# A nanobody on the strand face of a DUF4926 domain

The target is a DUF4926 domain-containing protein from the Terrabacteria group, shown here as a single domain. The binder is a nanobody of 120 residues, and both chains are numbered sequentially along the sequences below.

Target sequence: MNELDVVELAVDVPEEGVKAGEVGTIVLVHGNPVEAYEVEFVNPDGSTLAMFALRPEQIRPVAKPAN

Starting nanobody sequence: QVQLQESGGGLVQPGGSLRLSCAASGLTFGIYILSWYRQAPGKERELVATTLLSRPTSQYADSVKGRFTISRDNAKNTVSLQMNSLKPEDTAVYYCNLESYRGKTLDEYWGQGTQVTVSS

This is the structural model for those sequences.
């Protein structure tokens, strides 16, 4: 997973006000090899709902249409 | 209704520069990712550069790194591609692409394209 990838939260993070299934965008990759991803989640109006670091196992990619 | 309009294409000498613009209208909410693609005759369309609309997070194809810069105009929902040190192999129709994510629902929009020709 890389910057600009769209991802789905795999677990609830209630301290940040987001639940499993919330969709966000990777805005920064921490570490090499990867230790964490900084993910931005947005409100319906486009403003930032939350932006925080997540471990790779806490997110999964949203598949781009193959076809 | 989302609409994309490219501009800035033209004919330029090798080593020259052009600036493409993509103006987006009809945006509402969600995650928006804007990409520039290009397609030369007889070739498949290829990704050139990508940016978030909300933040200056961007990526480039290896073939254009260091020569092209994607940027956003905060006031106008316009994304530009500054193309420097142009080469004949950069000749293509350049397309603006917008991906709109509302949750997992992806909507995709394309502009009409603008021709870039690099030739002496």

The nanobody faces a surface built from target strands, with loops at its rim. Two target strands supply an apolar centre, Leu4 and Val6 on one and Val23, Gly24, Thr25 and Val27 on the other. Acidic residues lie around it: Glu3, Glu8 and Glu40. Pro44 and Pro65 sit in loops at the edges. In the starting design, CDR1 places Phe29 near Pro44 and Ile31 on Val23 and Gly24. CDR2 crosses Leu4, Thr25 and Val27, and its Arg55 forms a salt bridge with Glu40. CDR3 sets Tyr101 against Val6, Lys104 in a salt bridge with Glu8, and Leu106 against Pro65.

The structures are computed, not measured, and so is every reported effect, which rests on an interface score from a structure prediction model. Whether any of these designs binds in reality is unknown.

## The apolar centre under CDR1 and CDR2

The first step combines Ile33Leu in CDR1 with Leu52Phe in CDR2. Predicted affinity decreases, and the starting design remains the running best. Before the change, Ile33 only grazes the target's Leu4 and Val6, while Leu52 rests on Thr25. The model finds no reliable placement for the variant, so its new contacts cannot be read. The larger phenylalanine may fit poorly beside Thr25, but the two replacements are not separated.

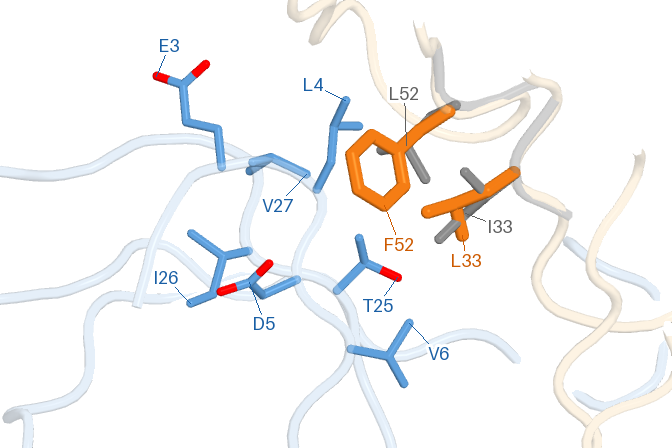
Ile33Leu and Leu52Phe, with the variant laid onto the earlier pose; the old side chains are gray, the new ones orange, and the target residues, including Leu4, Val6 and Thr25, blue. Dashes in these pictures mark polar contacts in a single prediction; the description keeps to bonds found in a majority of the models.

The next step pairs Ile31Ser in CDR1 with Thr51Val in CDR2. Predicted affinity decreases against the running best, which stays unchanged. Ile31 packs against the target's Val23 and Gly24, whereas Thr51 has only slight contact with Leu4. The variant's position is again too uncertain to interpret. A plausible reason is that serine, small and polar, gives up apolar contact at Val23, though Thr51Val could also contribute.

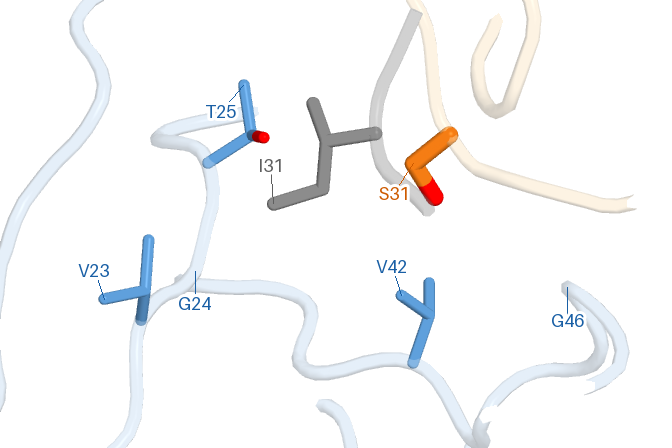
Ile31Ser, with the variant laid onto the earlier pose, near target residues Val23, Gly24 and Val42.

## CDR3 and the neighbouring CDR1 contact

At the CDR3 position facing the target's Pro65, the step is Leu106Tyr. Predicted affinity increases, and the tyrosine is carried forward in the new running best. Leu106 touches Pro65 alone; Tyr106 covers both Lys64 and Pro65. Elsewhere, Ile31 now also reaches Val6, and Tyr101 reaches Val62. The larger aromatic side chain probably helps by covering more of this loop.

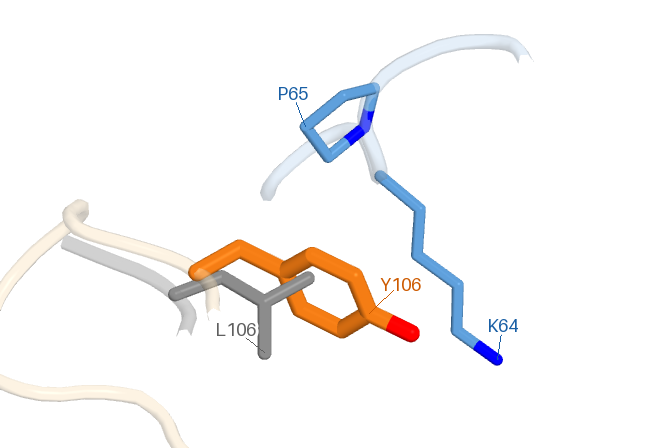
Leu106Tyr beside target residues Lys64 and Pro65.

Also in CDR3, the following step is Tyr101Asn. Predicted affinity decreases sharply, so Tyr101 stays in the running best. This tyrosine lies against two target valines, Val6 and Val62. With asparagine, the model offers no dependable arrangement of the interface. The likely cost is the loss of a large aromatic surface, for which a shorter polar side chain is a poor substitute beside valines.

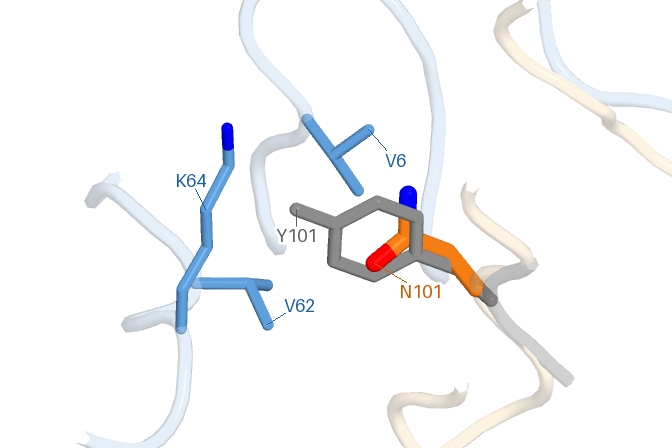
Tyr101Asn, with the variant laid onto the earlier pose, near target residues Val6, Val62 and Lys64.

Glu99Asp and Tyr106Met, both in CDR3, form the next step. Predicted affinity decreases, and neither replacement is kept. Asp99 retains the salt bridge that Glu99 makes with the target's Lys64. Met106 still packs on Pro65 but no longer on Lys64, and Ile31 loses its contact with Val6. The reduced contact from residue 106 may explain part of the decline, although the pair leaves each share unknown.

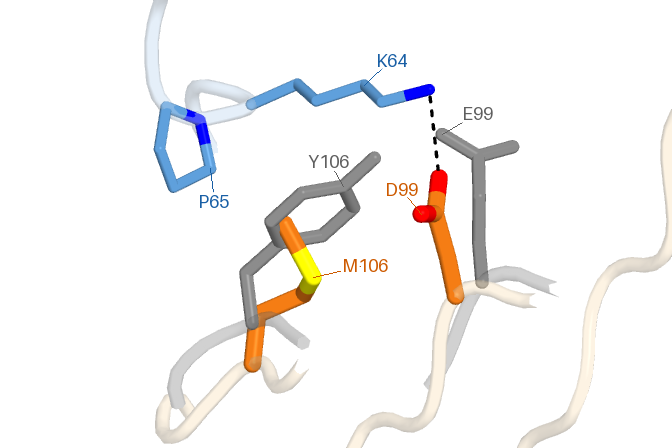
Glu99Asp and Tyr106Met beside target residues Lys64 and Pro65.

Returning to CDR1, the step Ile31Thr tests a single residue. Predicted affinity decreases by a large margin, and isoleucine remains. In the running best, Ile31 packs on the target's Val6, Val23 and Gly24. No trustworthy pose emerges for the threonine variant. Since threonine is also branched but smaller and more polar, the result suggests that this pocket depends on a fully apolar side chain.

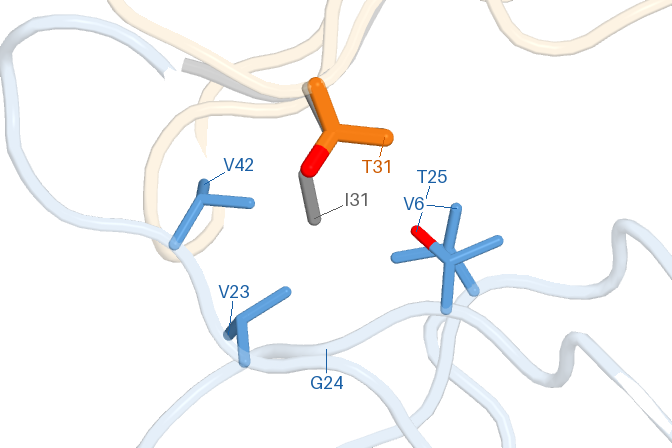
Ile31Thr, with the variant laid onto the earlier pose, near target residues Val6, Val23 and Gly24.

The next step, Lys104Tyr, changes the CDR3 residue opposite the target's Glu8. Predicted affinity decreases sharply, and the running best keeps its lysine. Lys104 both packs on Glu8 and forms a salt bridge with it. The tyrosine variant has no well-defined pose. Tyrosine is uncharged at neutral pH and cannot replace that salt bridge, which is the probable reason for the decline.

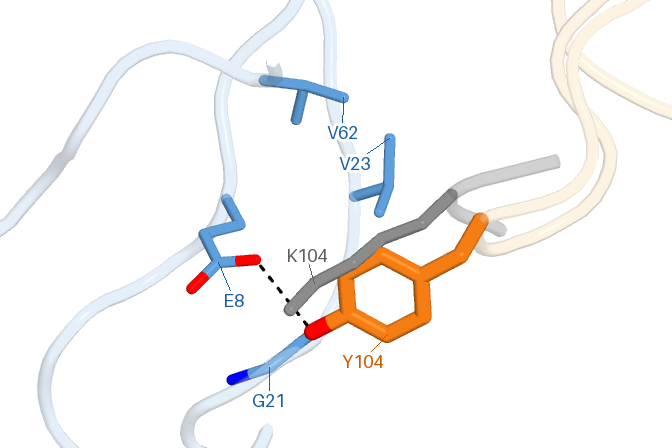
Lys104Tyr near target residues Glu8, Val23 and Val62.

## The CDR2 strand beside Glu3, Leu4 and Val27

In CDR2, the step is Thr57Val. Predicted affinity increases, and valine enters the running best. Thr57 packs on the target's Glu3, Leu4 and Val27; Val57 keeps Leu4 and Val27 but gives up the contact with Glu3. Valine is close to threonine in size but lacks its hydroxyl group, so a better match to the apolar Leu4 and Val27 is a reasonable explanation.

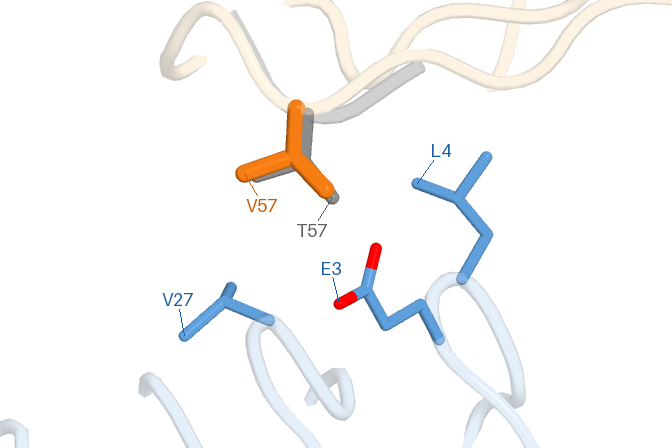
Thr57Val beside target residues Glu3, Leu4 and Val27.

One position further along, the step is Ser58Thr. Predicted affinity increases again, and Thr58 joins the running best. The contacts here are slight both before and after: Ser58 grazes the target's Leu4, while Thr58 grazes Glu3 and Leu4. Threonine's extra methyl group may add a little apolar surface, but such light contact explains the gain only in part.

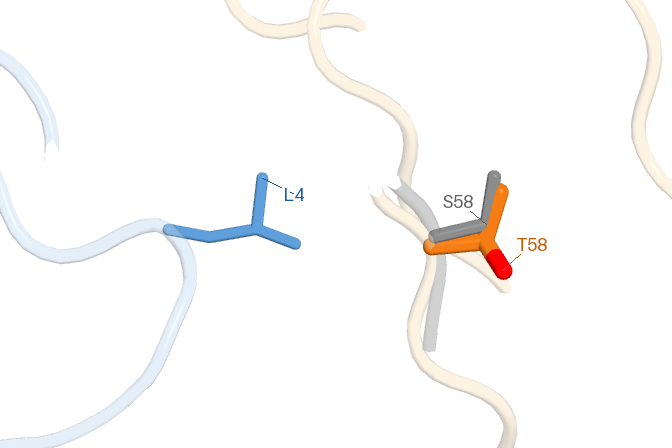
Ser58Thr beside target residue Leu4.

The next step joins Arg55Lys in CDR2 with Glu99Leu in CDR3. Predicted affinity increases, and both replacements are carried forward. Lys55 keeps the salt bridge with the target's Glu40 and the packing on Glu40 and Met51, but loses Arg55's contact with Val27 and hydrogen bond to Thr48. Glu99 gives up its salt bridge with Lys64, and Leu99 packs on Pro65 instead. Tyr101 gains a hydrogen bond to the backbone of Ala63, Lys104 gains packing on Val62, and Tyr106 on Ala63; Ile31 loses Val6. Apolar contact between Leu99 and Pro65 may contribute, but the two replacements cannot be credited separately.

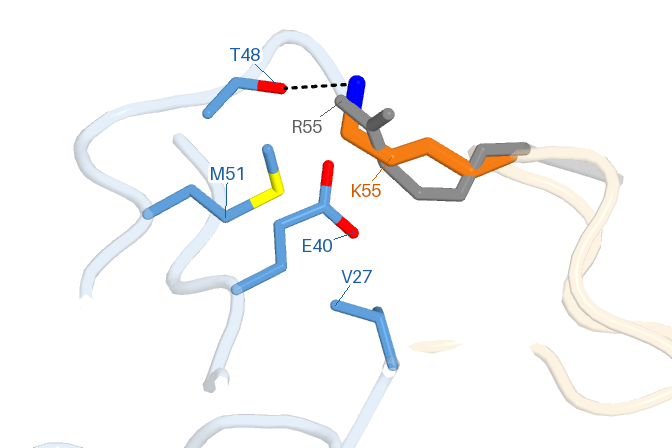
Arg55Lys near target residues Val27, Glu40, Thr48 and Met51.

## Loop residues at and behind the contact surface

Leu34Met in CDR1 and Thr105Val in CDR3 make up the following step. Predicted affinity decreases, and the running best is retained. None of the four side chains, old or new, has a lasting contact with the target. The contacts therefore give no explanation; an indirect effect within the nanobody is possible but not shown.

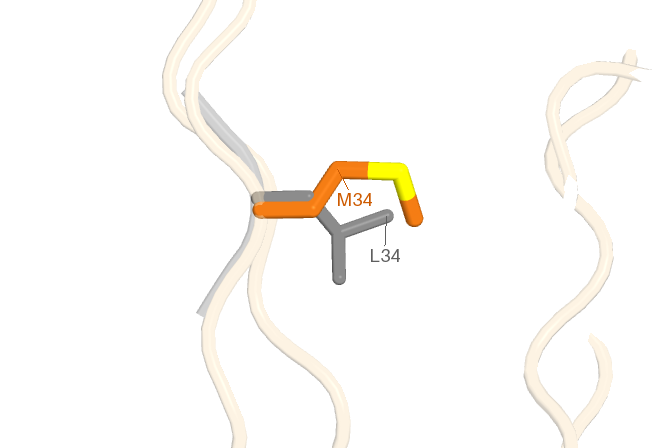
Leu34Met in CDR1, with no target residue close enough to be drawn.

Next come Gly30Tyr in CDR1 and Tyr106Phe in CDR3, taken together. Predicted affinity decreases, so both earlier residues stay. Gly30 lightly touches the target's Val42 and Pro44, and Tyr30 has no stable contact in its place. Phe106 packs on Ala63, Lys64 and Pro65 exactly as Tyr106 does. The bulk added at position 30 may be unfavourable, yet loss of the hydroxyl group at 106 could matter too.

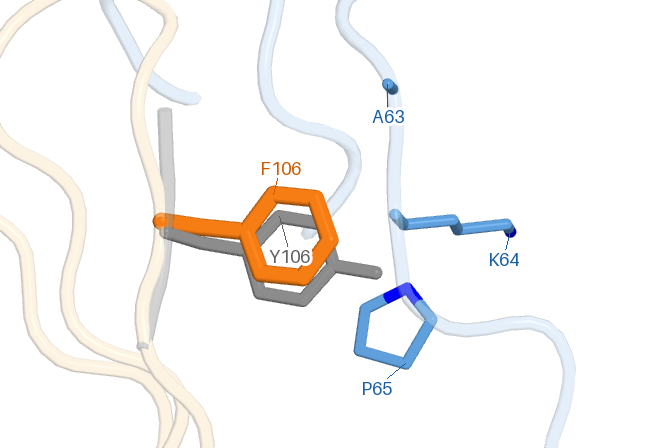
Tyr106Phe beside target residues Ala63, Lys64 and Pro65.

The step after that combines Thr58Phe in CDR2 with Leu99Ile in CDR3. Predicted affinity decreases, leaving Thr58 and Leu99 in the running best. Phe58 grazes the target's Glu3 and Leu4, just as Thr58 does, and Ile99 still packs on Pro65. The listed contacts do not account for the decline. Phenylalanine's size may be hard to accommodate, but this remains a guess for a joint change.

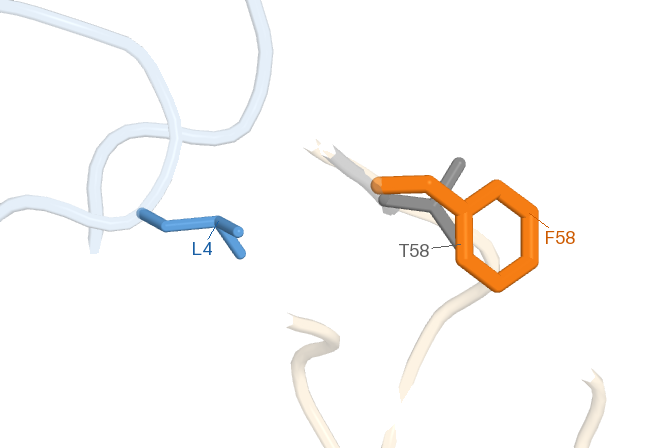
Thr58Phe beside target residue Leu4.

Lys104Tyr is then tried again, now in the altered surroundings of the running best. Predicted affinity decreases, and lysine is kept once more. Lys104 packs on the target's Glu8 and Val62 and holds its salt bridge with Glu8. Tyr104 only skims Val23 and Val62. A new hydrogen bond between the nanobody's Glu108 and the target's Asn67 does not offset the change. As before, the missing positive charge opposite Glu8 is the likely cause.

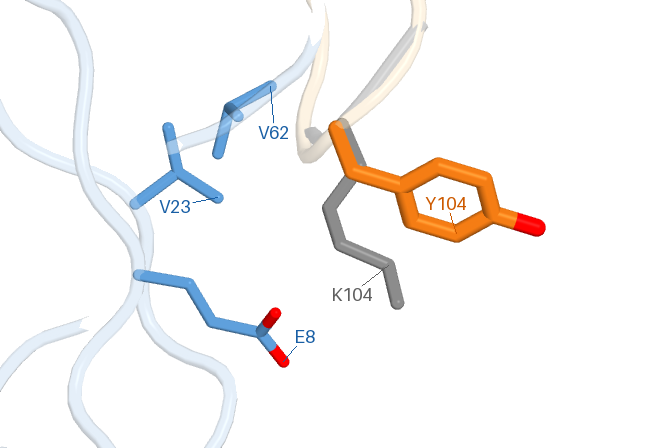
Lys104Tyr beside target residues Glu8, Val23 and Val62.

In CDR2, the step Leu53Met follows. Predicted affinity is essentially unchanged, and the running best stays as it is. Neither leucine nor methionine at this position keeps a steady contact with the target. Exchanging one apolar side chain for another away from the interface fits such a neutral result.

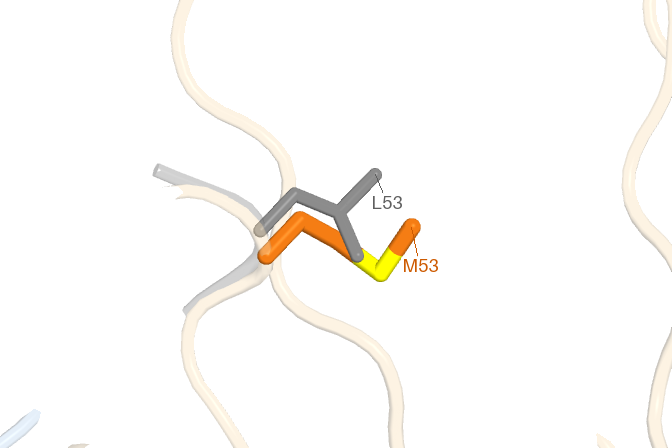
Leu53Met in CDR2, with no target residue close enough to be drawn.

Thr51Asp in CDR2 and Gly103Arg in CDR3 form the next step. Predicted affinity decreases sharply, and neither is adopted. Thr51 has slight contact with the target's Leu4, and Gly103 with Val23. The model gives no reliable pose for the variant. Charged side chains beside apolar residues are a probable problem at both sites, though their separate effects are unknown.

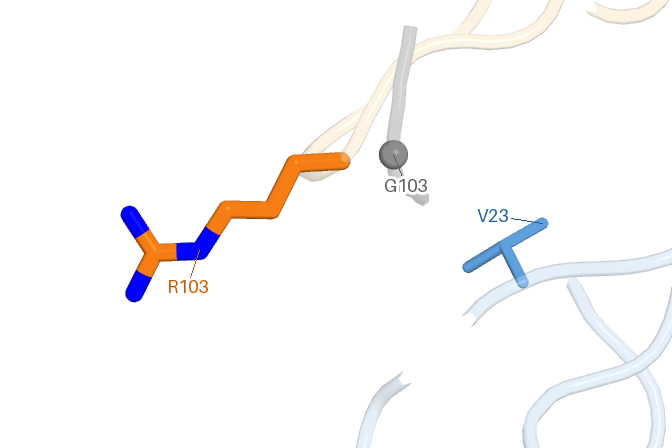
Gly103Arg, with the variant laid onto the earlier pose, near target residue Val23.

A single CDR1 replacement, Tyr32Lys, is the next step. Predicted affinity stays about the same, and tyrosine is retained. Neither side chain has a steady contact with the target, although Ile31 next door regains packing on Val6. The absence of direct contact at position 32 is consistent with its tolerance of such a different residue.

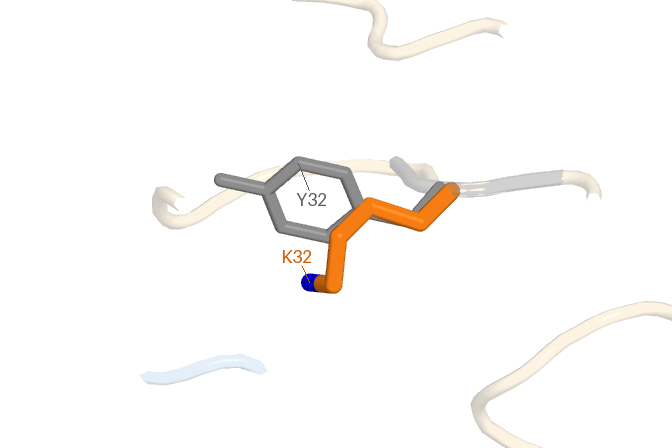
Tyr32Lys in CDR1, with no target residue close enough to be drawn.

Ile31Asp in CDR1 is combined with Gly103Asn in CDR3 in the step that follows. Predicted affinity decreases by a large margin, and the running best is unaltered. Ile31 packs on the target's Val23 and Gly24, while Gly103 lightly meets Val23. The variant's pose is too uncertain to read. A negative charge in place of an apolar side chain probably suits Val23 badly, but Gly103Asn may add to the loss.

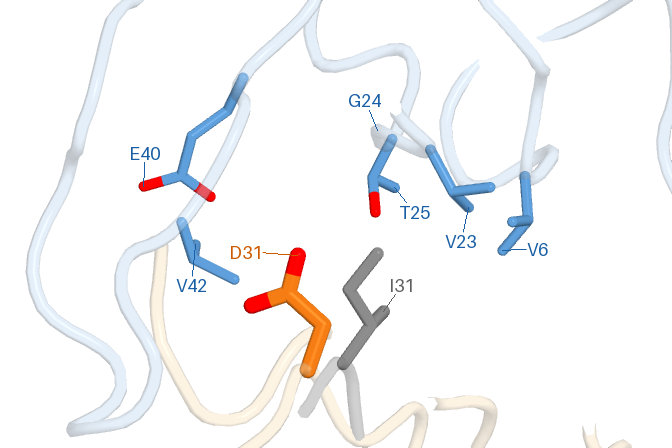
Ile31Asp, with the variant laid onto the earlier pose, near target residues Val6, Val23, Gly24 and Val42.

At CDR2 position 57, the step is Val57Phe. Predicted affinity decreases, and valine remains. Val57 packs on the target's Glu3, Leu4 and Val27, but Phe57 keeps only Val27. Ser54 also loses its hydrogen bond to Glu40, and Lys55 its packing on Met51. Ile31 gains Val42 and Gln59 gains Glu3, without making up the difference. Phenylalanine is probably too large for this site.

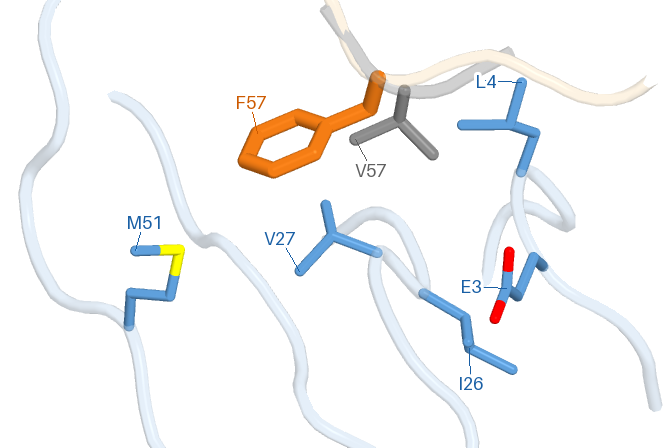
Val57Phe near target residues Glu3, Leu4, Val27 and Met51.

## The assembled interface

The overall best design is the running best after Arg55Lys and Glu99Leu. It differs from the start by Leu106Tyr, Thr57Val, Ser58Thr, Arg55Lys and Glu99Leu, and its predicted affinity is much higher than that of the starting design.

Final nanobody sequence: QVQLQESGGGLVQPGGSLRLSCAASGLTFGIYILSWYRQAPGKERELVATTLLSKPVTQYADSVKGRFTISRDNAKNTVSLQMNSLKPEDTAVYYCNLLSYRGKTYDEYWGQGTQVTVSS

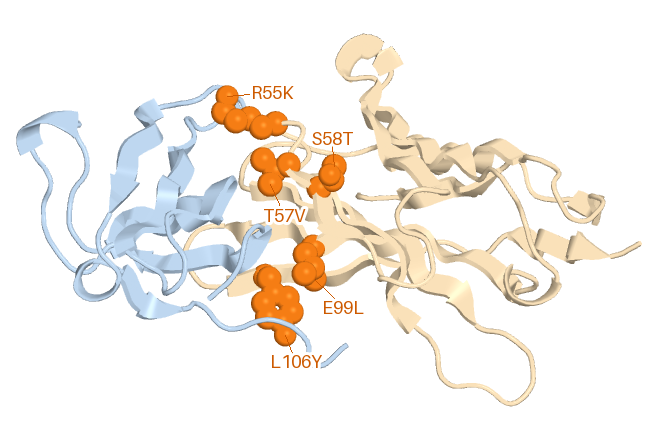
The whole final complex, with the target pale blue, the binder pale orange, and the side chains that differ from the start shown as orange spheres.

## What this target wants from a binder

The predictions favor an apolar centre framed by positive charge. At position 31, isoleucine suits the target's Val23 and Gly24. Threonine alone is strongly disfavored there, and serine and aspartate also fare worse, though each of those came with a second replacement. At position 57, valine is preferred to both threonine and the bulkier phenylalanine beside Leu4 and Val27.

Lysine at 104 is favored opposite Glu8, since tyrosine lowers predicted affinity in both backgrounds tried. A positive residue at 55 can pair with Glu40; lysine is present in the best design, but its advantage over arginine is not isolated.

Around Val6 and the loop from Val62 to Pro65, the predictions favor aromatic side chains. Tyr101 clearly outperforms asparagine, and Tyr106 outperforms leucine. Methionine and phenylalanine at 106 appear only in less favorable pairs, so their own effects stay open. Leu99 offers apolar contact with Pro65, again without separate proof of its value.

Threonine at 58 is preferred to serine, while phenylalanine there is doubtful. The predictions advise against polar or acidic replacements at 31, loss of the positive charge at 104, and excess bulk at 57. They also suggest caution with charge at 51 and with larger side chains at 103, where only paired changes were tried. Positions 32 and 53, which lack steady target contacts, appear more tolerant, but the decline with Leu34Met and Thr105Val shows that distance from the target does not guarantee a neutral change.